The nanobody covered a largely helical surface on a tetracyclin repressor-like C-terminal domain-containing protein from Actinomycetes, where hydrophobic side chains lay among charged ones and adjoining loops. All structures and binding changes here came from computational prediction, not from measurement.

Target sequence: MPRREEPSRGILDPVAKMLRLPFGTPEFIDRIVTGGVNQVGRRTLRMLITTWDAAGGGPFAASALASTGMAKTAETVQSMFIGPVFGPLLKMLGADKVALRASLCASQLVGLGIMRYGIRSEPLHSMPVDALVDAIGPTMQRYLVGDITGDGRRPTQAARGWSSRPT

Starting nanobody: QVQLVESGGGLVQAGGSLRLSCAASGFTLSNYAMRWYRQAPGKEREWVAAIWGGTGAAYYADSVKGRFTISRDNAKNTVYLQMNSLKPEDTAVYYCNVVELWGELDSDEYWGQGTQVTVSA

A model of the two together, with the target as the first chain:
Amino acid sequence: MPRREEPSRGILDPVAKMLRLPFGTPEFIDRIVTGGVNQVGRRTLRMLITTWDAAGGGPFAASALASTGMAKTAETVQSMFIGPVFGPLLKMLGADKVALRASLCASQLVGLGIMRYGIRSEPLHSMPVDALVDAIGPTMQRYLVGDITGDGRRPTQAARGWSSRPT
Amino acid sequence: QVQLVESGGGLVQAGGSLRLSCAASGFTLSNYAMRWYRQAPGKEREWVAAIWGGTGAAYYADSVKGRFTISRDNAKNTVYLQMNSLKPEDTAVYYCNVVELWGELDSDEYWGQGTQVTVSA
Repeated sequence: MPRREEPSRGILDPVAKMLRLPFGTPEFIDRIVTGGVNQVGRRTLRMLITTWDAAGGGPFAASALASTGMAKTAETVQSMFIGPVFGPLLKMLGADKVALRASLCASQLVGLGIMRYGIRSEPLHSMPVDALVDAIGPTMQRYLVGDITGDGRRPTQAARGWSSRPT
Repeated sequence: QVQLVESGGGLVQAGGSLRLSCAASGFTLSNYAMRWYRQAPGKEREWVAAIWGGTGAAYYADSVKGRFTISRDNAKNTVYLQMNSLKPEDTAVYYCNVVELWGELDSDEYWGQGTQVTVSA
């Protein structure tokens, strides 16, 4: 069970602040999957970026990186998203290769988060959420439900049954 | 010992209805996704529907949306698939599956033995 817990008052480390965000909760997973498989990558990314923008960069904020270090922050964020968020999401979507897909998704988020919020590298720092979702969303879609083997074979029947059909 | 037992399959005319059941024993369904898959002869196994133990939210493949309804009865530890407006292309062996959502990423999945559904033209 992913843990939601309020940190104690006082100085909060970046990991404790990230745990207060609603990402690893049943409600968060339900909001993503309720929209169906079509565009699930875009929807997931939009929810994450919008939440991080509102939270001042969350675990990737420059102050968090300065106090914790980039490598430790990346490691912690990956472990907090792989198991508590992407694992359940991928299992609800019926995806194969859950561990690999979750790791790919987490790697994309860590890279984006560090560049946009930590280093504040342009153009990623100032890029509007819609533009980021347009640019990266198809990659997230492929990681979640697409063919990640690179041989052009279709995903498993579970993932294919969810994917891409217009209603 | 963990077991899933499907029942309710059979032969039905196109346009008819069947209700599949999947009774679970050896564990409780909280914290699990309950899923139905099907496999037609010579085809790959495909996902049909899923229901989550937390909110009870249900999700469907496009090919069955509007015709099939997944549900569960936690008191009986049982998942159901109500299949209406059946078509010959729904002919398959239907499998019940459960997987732990907030466990290890490679956590064990549990599969039933399957129940045959045959829809005649």

Residues were numbered sequentially along each chain, not by an antibody scheme. Every edit was made in the binder, and each design was compared with the parent, the best design up to that point.

## Design 1

V to I at position 99, in CDR3, was predicted to leave binding about the same. Both side chains packed against target K91. Isoleucine keeps the branched hydrophobic shape of valine, and its extra carbon found no new partner. The parent stayed unchanged.

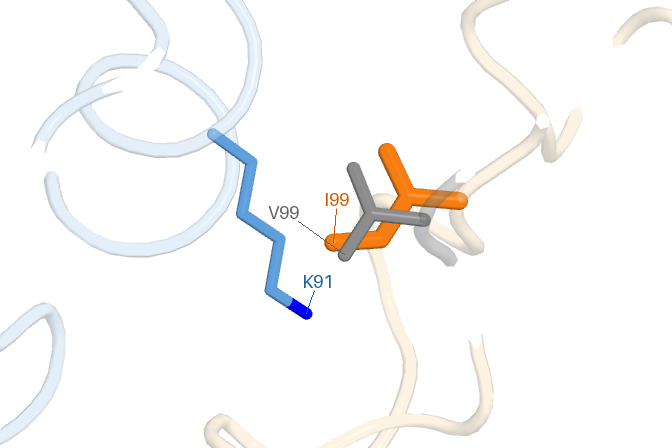
V to I at position 99 beside target K91, with the old side chain gray, the new one orange and target residues blue. Here and below, any dashes link polar atoms that lie close in one sampled model; a bond that most other predictions lack is treated as absent in the text.

## Design 2

Y to K at position 59, L to F at 101 and L to N at 105 were together predicted to diminish binding sharply, with no reliable pose. In the parent, Y59 of CDR2 hydrogen-bonded to target D30 and rested on V33, T34 and M92. In CDR3, L101 touched target K91 and M92, while L105 lay against target I82, V98 and A99. Polar replacements may have suited these largely hydrophobic patches poorly.

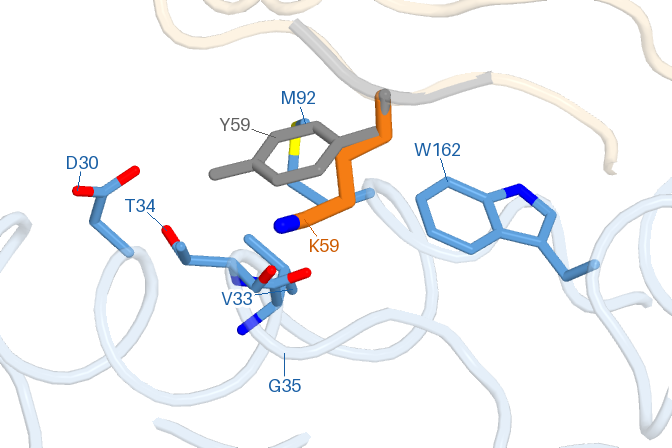
Y to K at position 59, overlaid on the parent's pose near target D30, V33, T34 and M92.

## Design 3

With V to Y at position 99, the nanobody was predicted to bind far more weakly and could not be placed with confidence. The space beside target K91 had accepted valine and isoleucine, so a large aromatic ring probably crowded it.

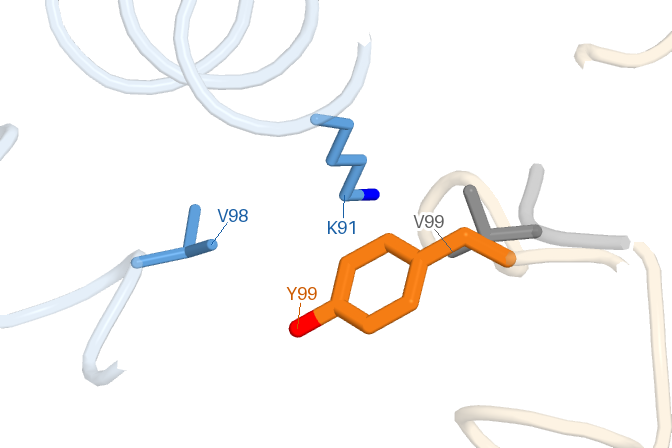
V to Y at position 99, overlaid on the parent's pose near target K91 and V98.

## Design 4

This design combined Y to W at position 59, V to M at 99 and W to V at 102. It was predicted to bind much more weakly, and its pose was uncertain. The parent's W102, in CDR3, had covered target P26 and P88 and hydrogen-bonded to the backbone of P84. That side chain shrank while those facing target V33 and K91 grew, leaving the cause unresolved.

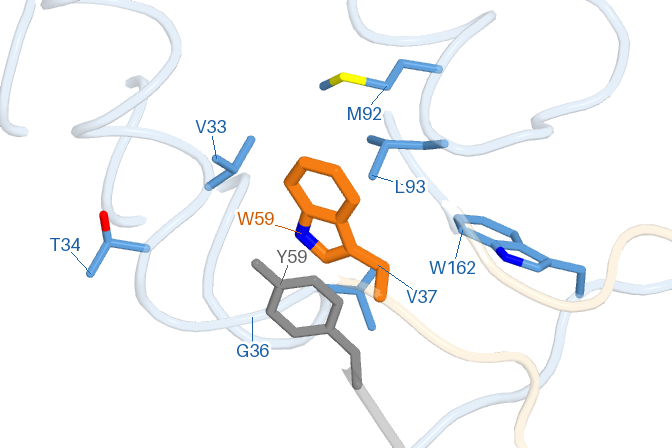
Y to W at position 59 among target V33, T34, V37, M92 and W162.

## Design 5

L to F at position 29, M to I at 34 and V to I at 99 were predicted to boost binding. Neither CDR1 position, 29 or 34, touched the target consistently before or after. Binder I99 still packed on target K91, and W52 of CDR2 gained contact with target I29. Since the edit at 99 had been neutral alone, the CDR1 edits may have helped indirectly by settling the loops. This design became the parent.

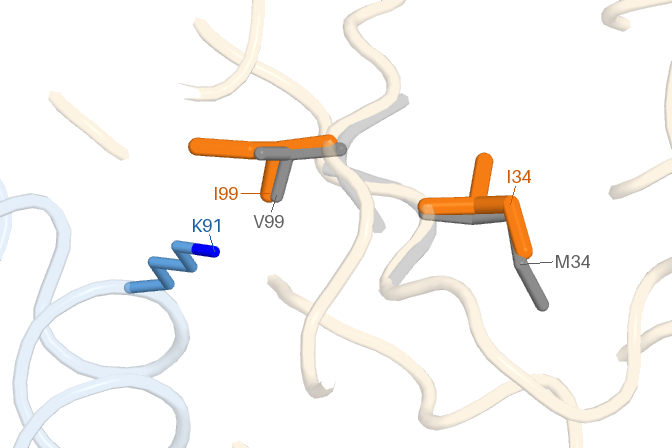
V to I at position 99 and M to I at 34, with target K91.

## Design 6

Y to T at position 59, L to Y at 101 and G to L at 103 were predicted to diminish binding greatly, and no dependable pose emerged. In the new parent, Y59 lay on target V33 and M92, L101 on P88, K91 and M92, and G103 only grazed K91. Lost packing at 59, added bulk at 101 or a less flexible CDR3 could each have contributed.

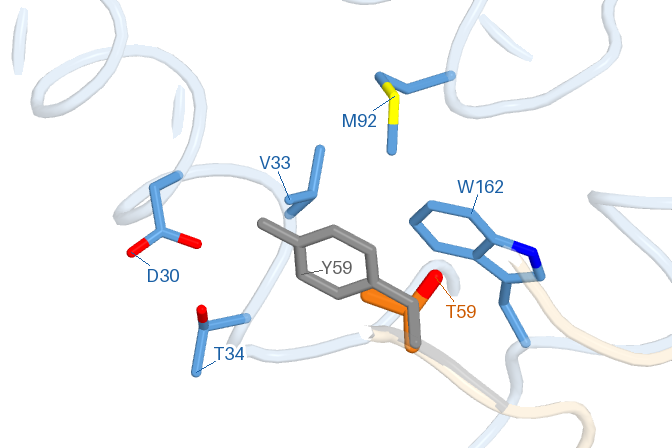
Y to T at position 59, overlaid on the parent's pose near target D30, V33 and M92.

## Design 7

On its own, L to Y at position 101 was predicted to weaken binding severely, leaving the pose in doubt. Leucine had fitted against target P88, K91 and M92 while its backbone hydrogen-bonded to K91. A longer, flat ring probably disturbed that fit. This edit could have been enough to explain design 6.

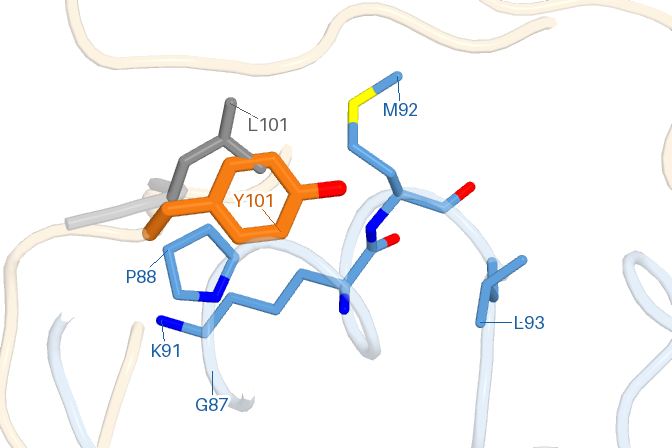
L to Y at position 101, overlaid on the parent's pose near target P88, K91 and M92.

## Design 8

After I to L at position 99, E to R at 104 and L to I at 105, the design was predicted to bind far more weakly and had no trustworthy pose. The parent's I99 packed on target K91, the backbone of E104 hydrogen-bonded to it, and L105 met target I82, V98 and A99. Reversing a charge near that lysine may have hurt, as may the altered branching at 99 and 105.

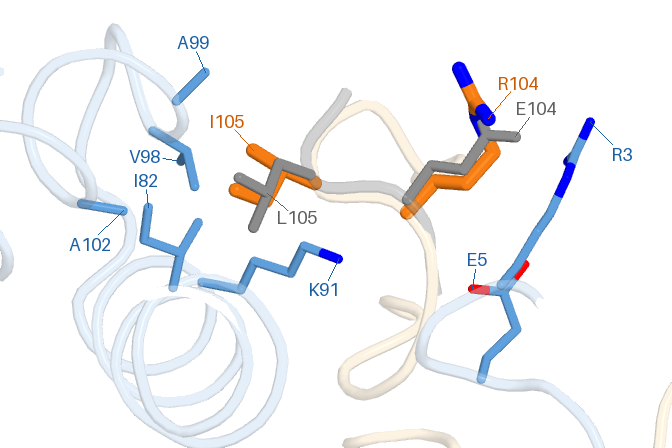
L to I at position 105 and E to R at 104, with target I82, K91, V98 and A99.

## Design 9

A to L at position 33, R to Y at 35 and Y to F at 59 were predicted to diminish binding heavily, with the placement unresolved. In the parent's CDR1, A33 brushed target M92 and R35 hydrogen-bonded to the backbone of target K91. Phenylalanine retained the ring that had lain on target V33 and M92, so crowding at 33 or losing the arginine seemed likelier causes, though neither was isolated.

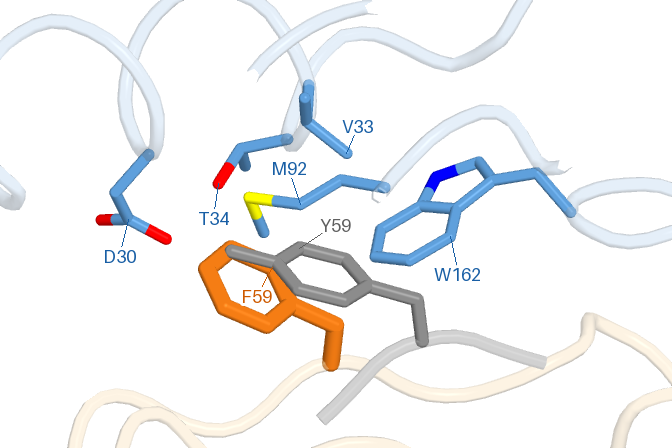
Y to F at position 59 near target D30, V33, T34 and M92.

## Design 10

Y to I at position 59 was predicted to make the nanobody bind far more tightly. Isoleucine kept the contacts with target V33 and M92 and added G36 and V37 in the adjoining loop. Framework W47 also gained packing on target V37, and T55 of CDR2 formed a hydrogen bond to target D30. A compact hydrophobic side chain apparently let this face of the binder sit closer. The edit was carried forward into the parent.

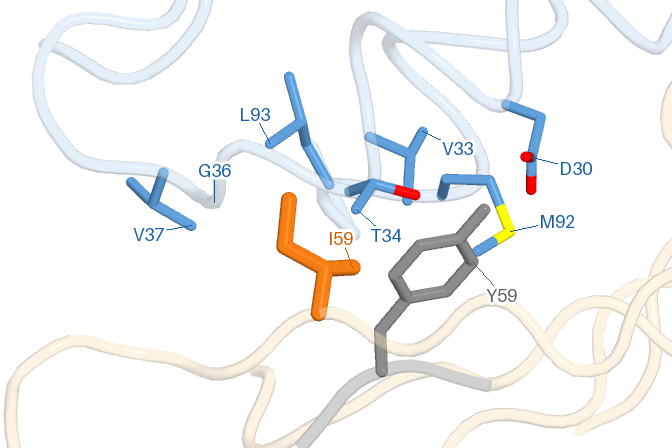
Y to I at position 59 among target D30, V33, G36, V37 and M92.

## Design 11

Predicted binding was essentially unchanged by L to F at position 105. The ring kept target V98 and A99, lost I82, and reached G83, G87 and A102. It seemed to trade one patch of nonpolar packing for a comparable one, and the parent kept leucine.

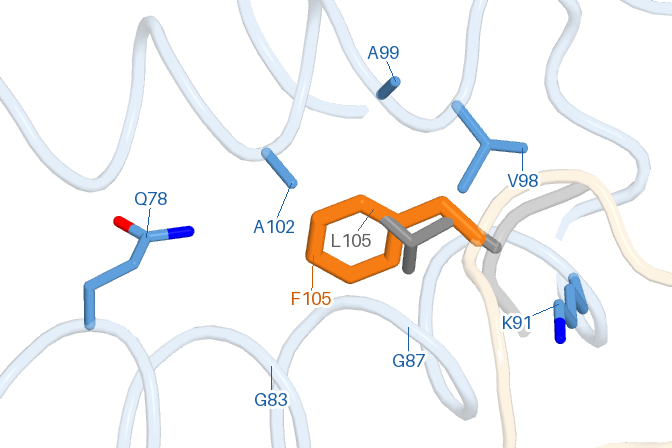
L to F at position 105 beside target G83, G87, V98, A99 and A102.

## Design 12

R to W at position 35, E to Q at 100 and L to I at 105 were predicted to cause a large loss of binding, without a credible pose. The parent's R35 and the backbone of E100 both hydrogen-bonded to target K91, and L105 packed near target V98. Glutamine could in principle keep a backbone bond, so suspicion fell more on replacing the arginine, as in design 9, or the leucine, as in design 8.

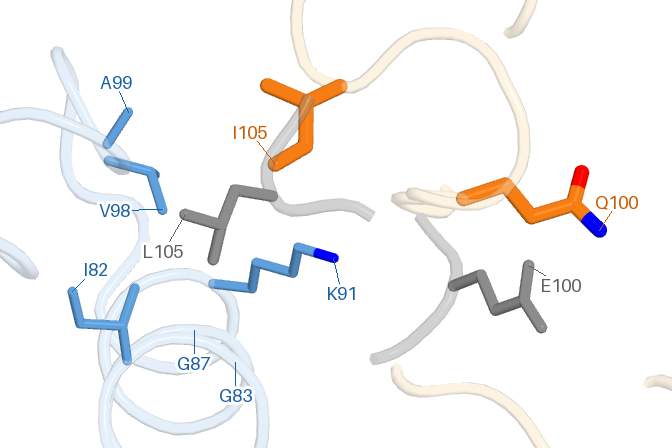
L to I at position 105 and E to Q at 100, overlaid on the parent's pose near target I82, K91 and V98.

## Design 13

The design carrying I to P at position 99 was predicted to bind much more weakly, and its position on the target was uncertain. Isoleucine had packed against target K91. Proline restricts the backbone and lacks an amide hydrogen, so it may have distorted the stretch of CDR3 that hydrogen-bonded to this lysine.

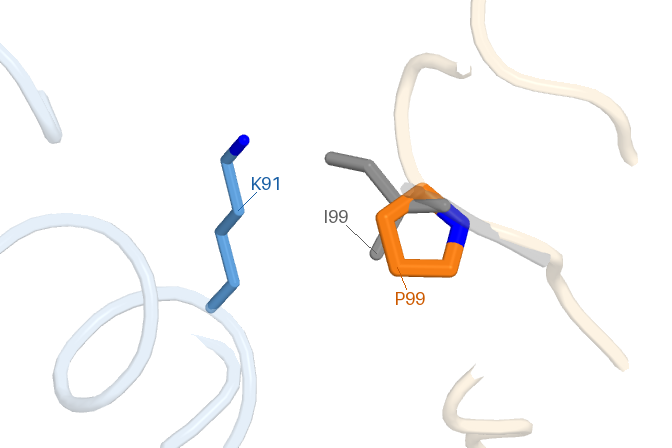
I to P at position 99, overlaid on the parent's pose beside target K91.

## Design 14

T to K at position 55, L to Q at 101 and L to E at 105 were predicted to diminish binding substantially. The pose shifted. K55 lost threonine's hydrogen bond to target D30 and hardly reached it, despite their opposite charges, while E105 made no lasting contact in place of leucine's hydrophobic packing. Q101 still lay on target P88 and M92, and it and W47 gained hydrogen bonds to the backbones of P88 and M92, respectively. These bonds apparently did not repay the losses.

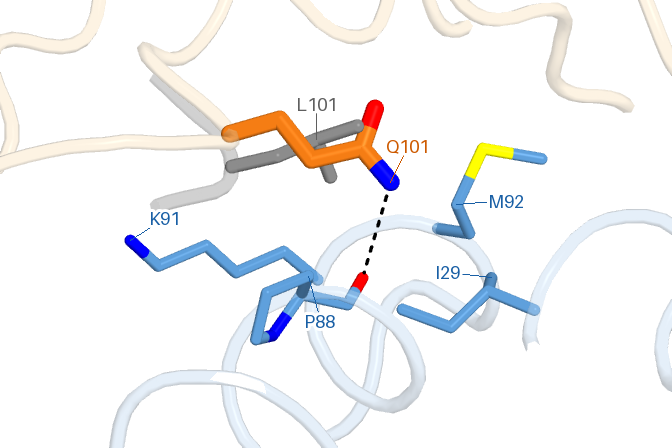
L to Q at position 101 near target P88, K91 and M92, with the parent overlaid on the new pose.

## Design 15

With A to W at position 33, G to W at 103 and L to Y at 105, the nanobody was predicted to bind far more weakly and had no convincing pose. The parent's A33 and G103 had only skimmed target M92 and K91, respectively, but light contact need not mean spare room. Since position 105 had tolerated phenylalanine near target V98, the tryptophans were plausible culprits, although tyrosine's hydroxyl could also have mattered.

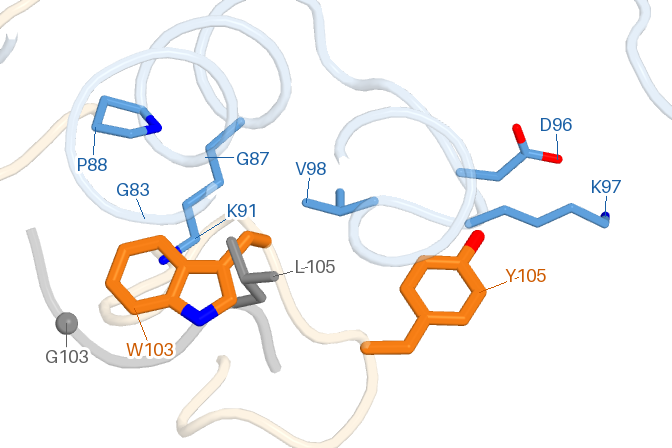
L to Y at position 105 and G to W at 103, overlaid on the parent's pose near target P88, K91 and V98.

## Design 16

W to N at position 52, E to R at 100 and W to L at 102 were together predicted to boost binding. N52 kept target M92 but gave up P26 and D30, and R100 preserved the backbone hydrogen bond to target K91. L102 just brushed target P88, whereas tryptophan had packed on P26, I29, P84 and P88. The reduced contacts did not explain the gain, and no edit could be credited alone. All three were kept.

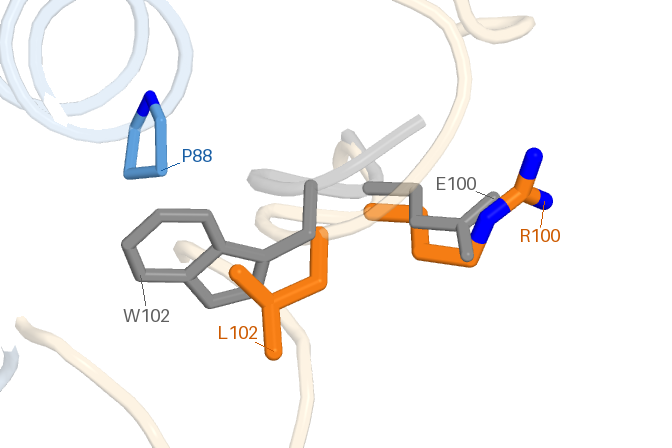
W to L at position 102 and E to R at 100 with target P88, the parent overlaid on the new pose.

## The resulting nanobody

Design 16 was the best overall, predicted to bind far more tightly than the start and with a confidently modelled interface. It carried F29, I34, N52, I59, I99, R100 and L102.

Final sequence: QVQLVESGGGLVQAGGSLRLSCAASGFTFSNYAIRWYRQAPGKEREWVAAINGGTGAAIYADSVKGRFTISRDNAKNTVYLQMNSLKPEDTAVYYCNVIRLLGELDSDEYWGQGTQVTVSA

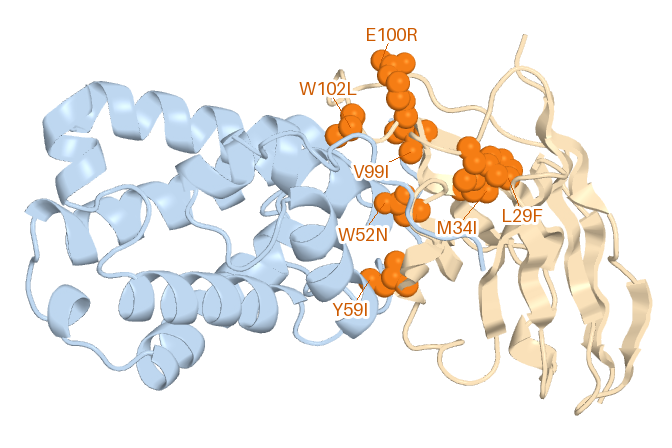
The whole final complex, with the target pale blue, the binder pale orange and side chains differing from the start as orange spheres.

## What this target wanted

The predictions favored a binder organized around target K91 and M92. K91 took hydrogen bonds from binder R35 and S107 and from the backbone at 100, 101 and 104, with a small branched side chain, valine or isoleucine, packed beside it at 99. M92 was surrounded by binder A50, N52, I59 and L101.

Hydrophobic shape appeared to matter more than size. The models preferred isoleucine at 59 against target V33, G36 and V37, leucine at 101 against P88, and leucine or phenylalanine at 105 against V98 and A99. Binder T55 supplied a short polar partner for target D30, and framework W47 and W111 extended the interface to target V37 and R165. Tryptophan was dispensable at 52 and 102, at least alongside R100.

The predictions argued most directly against tyrosine or proline at 99 and tyrosine at 101. With less certainty, because these edits came in groups, they also disfavored replacing R35, adding bulk at 33 or 103, and putting polar or charged side chains at 59 or 105.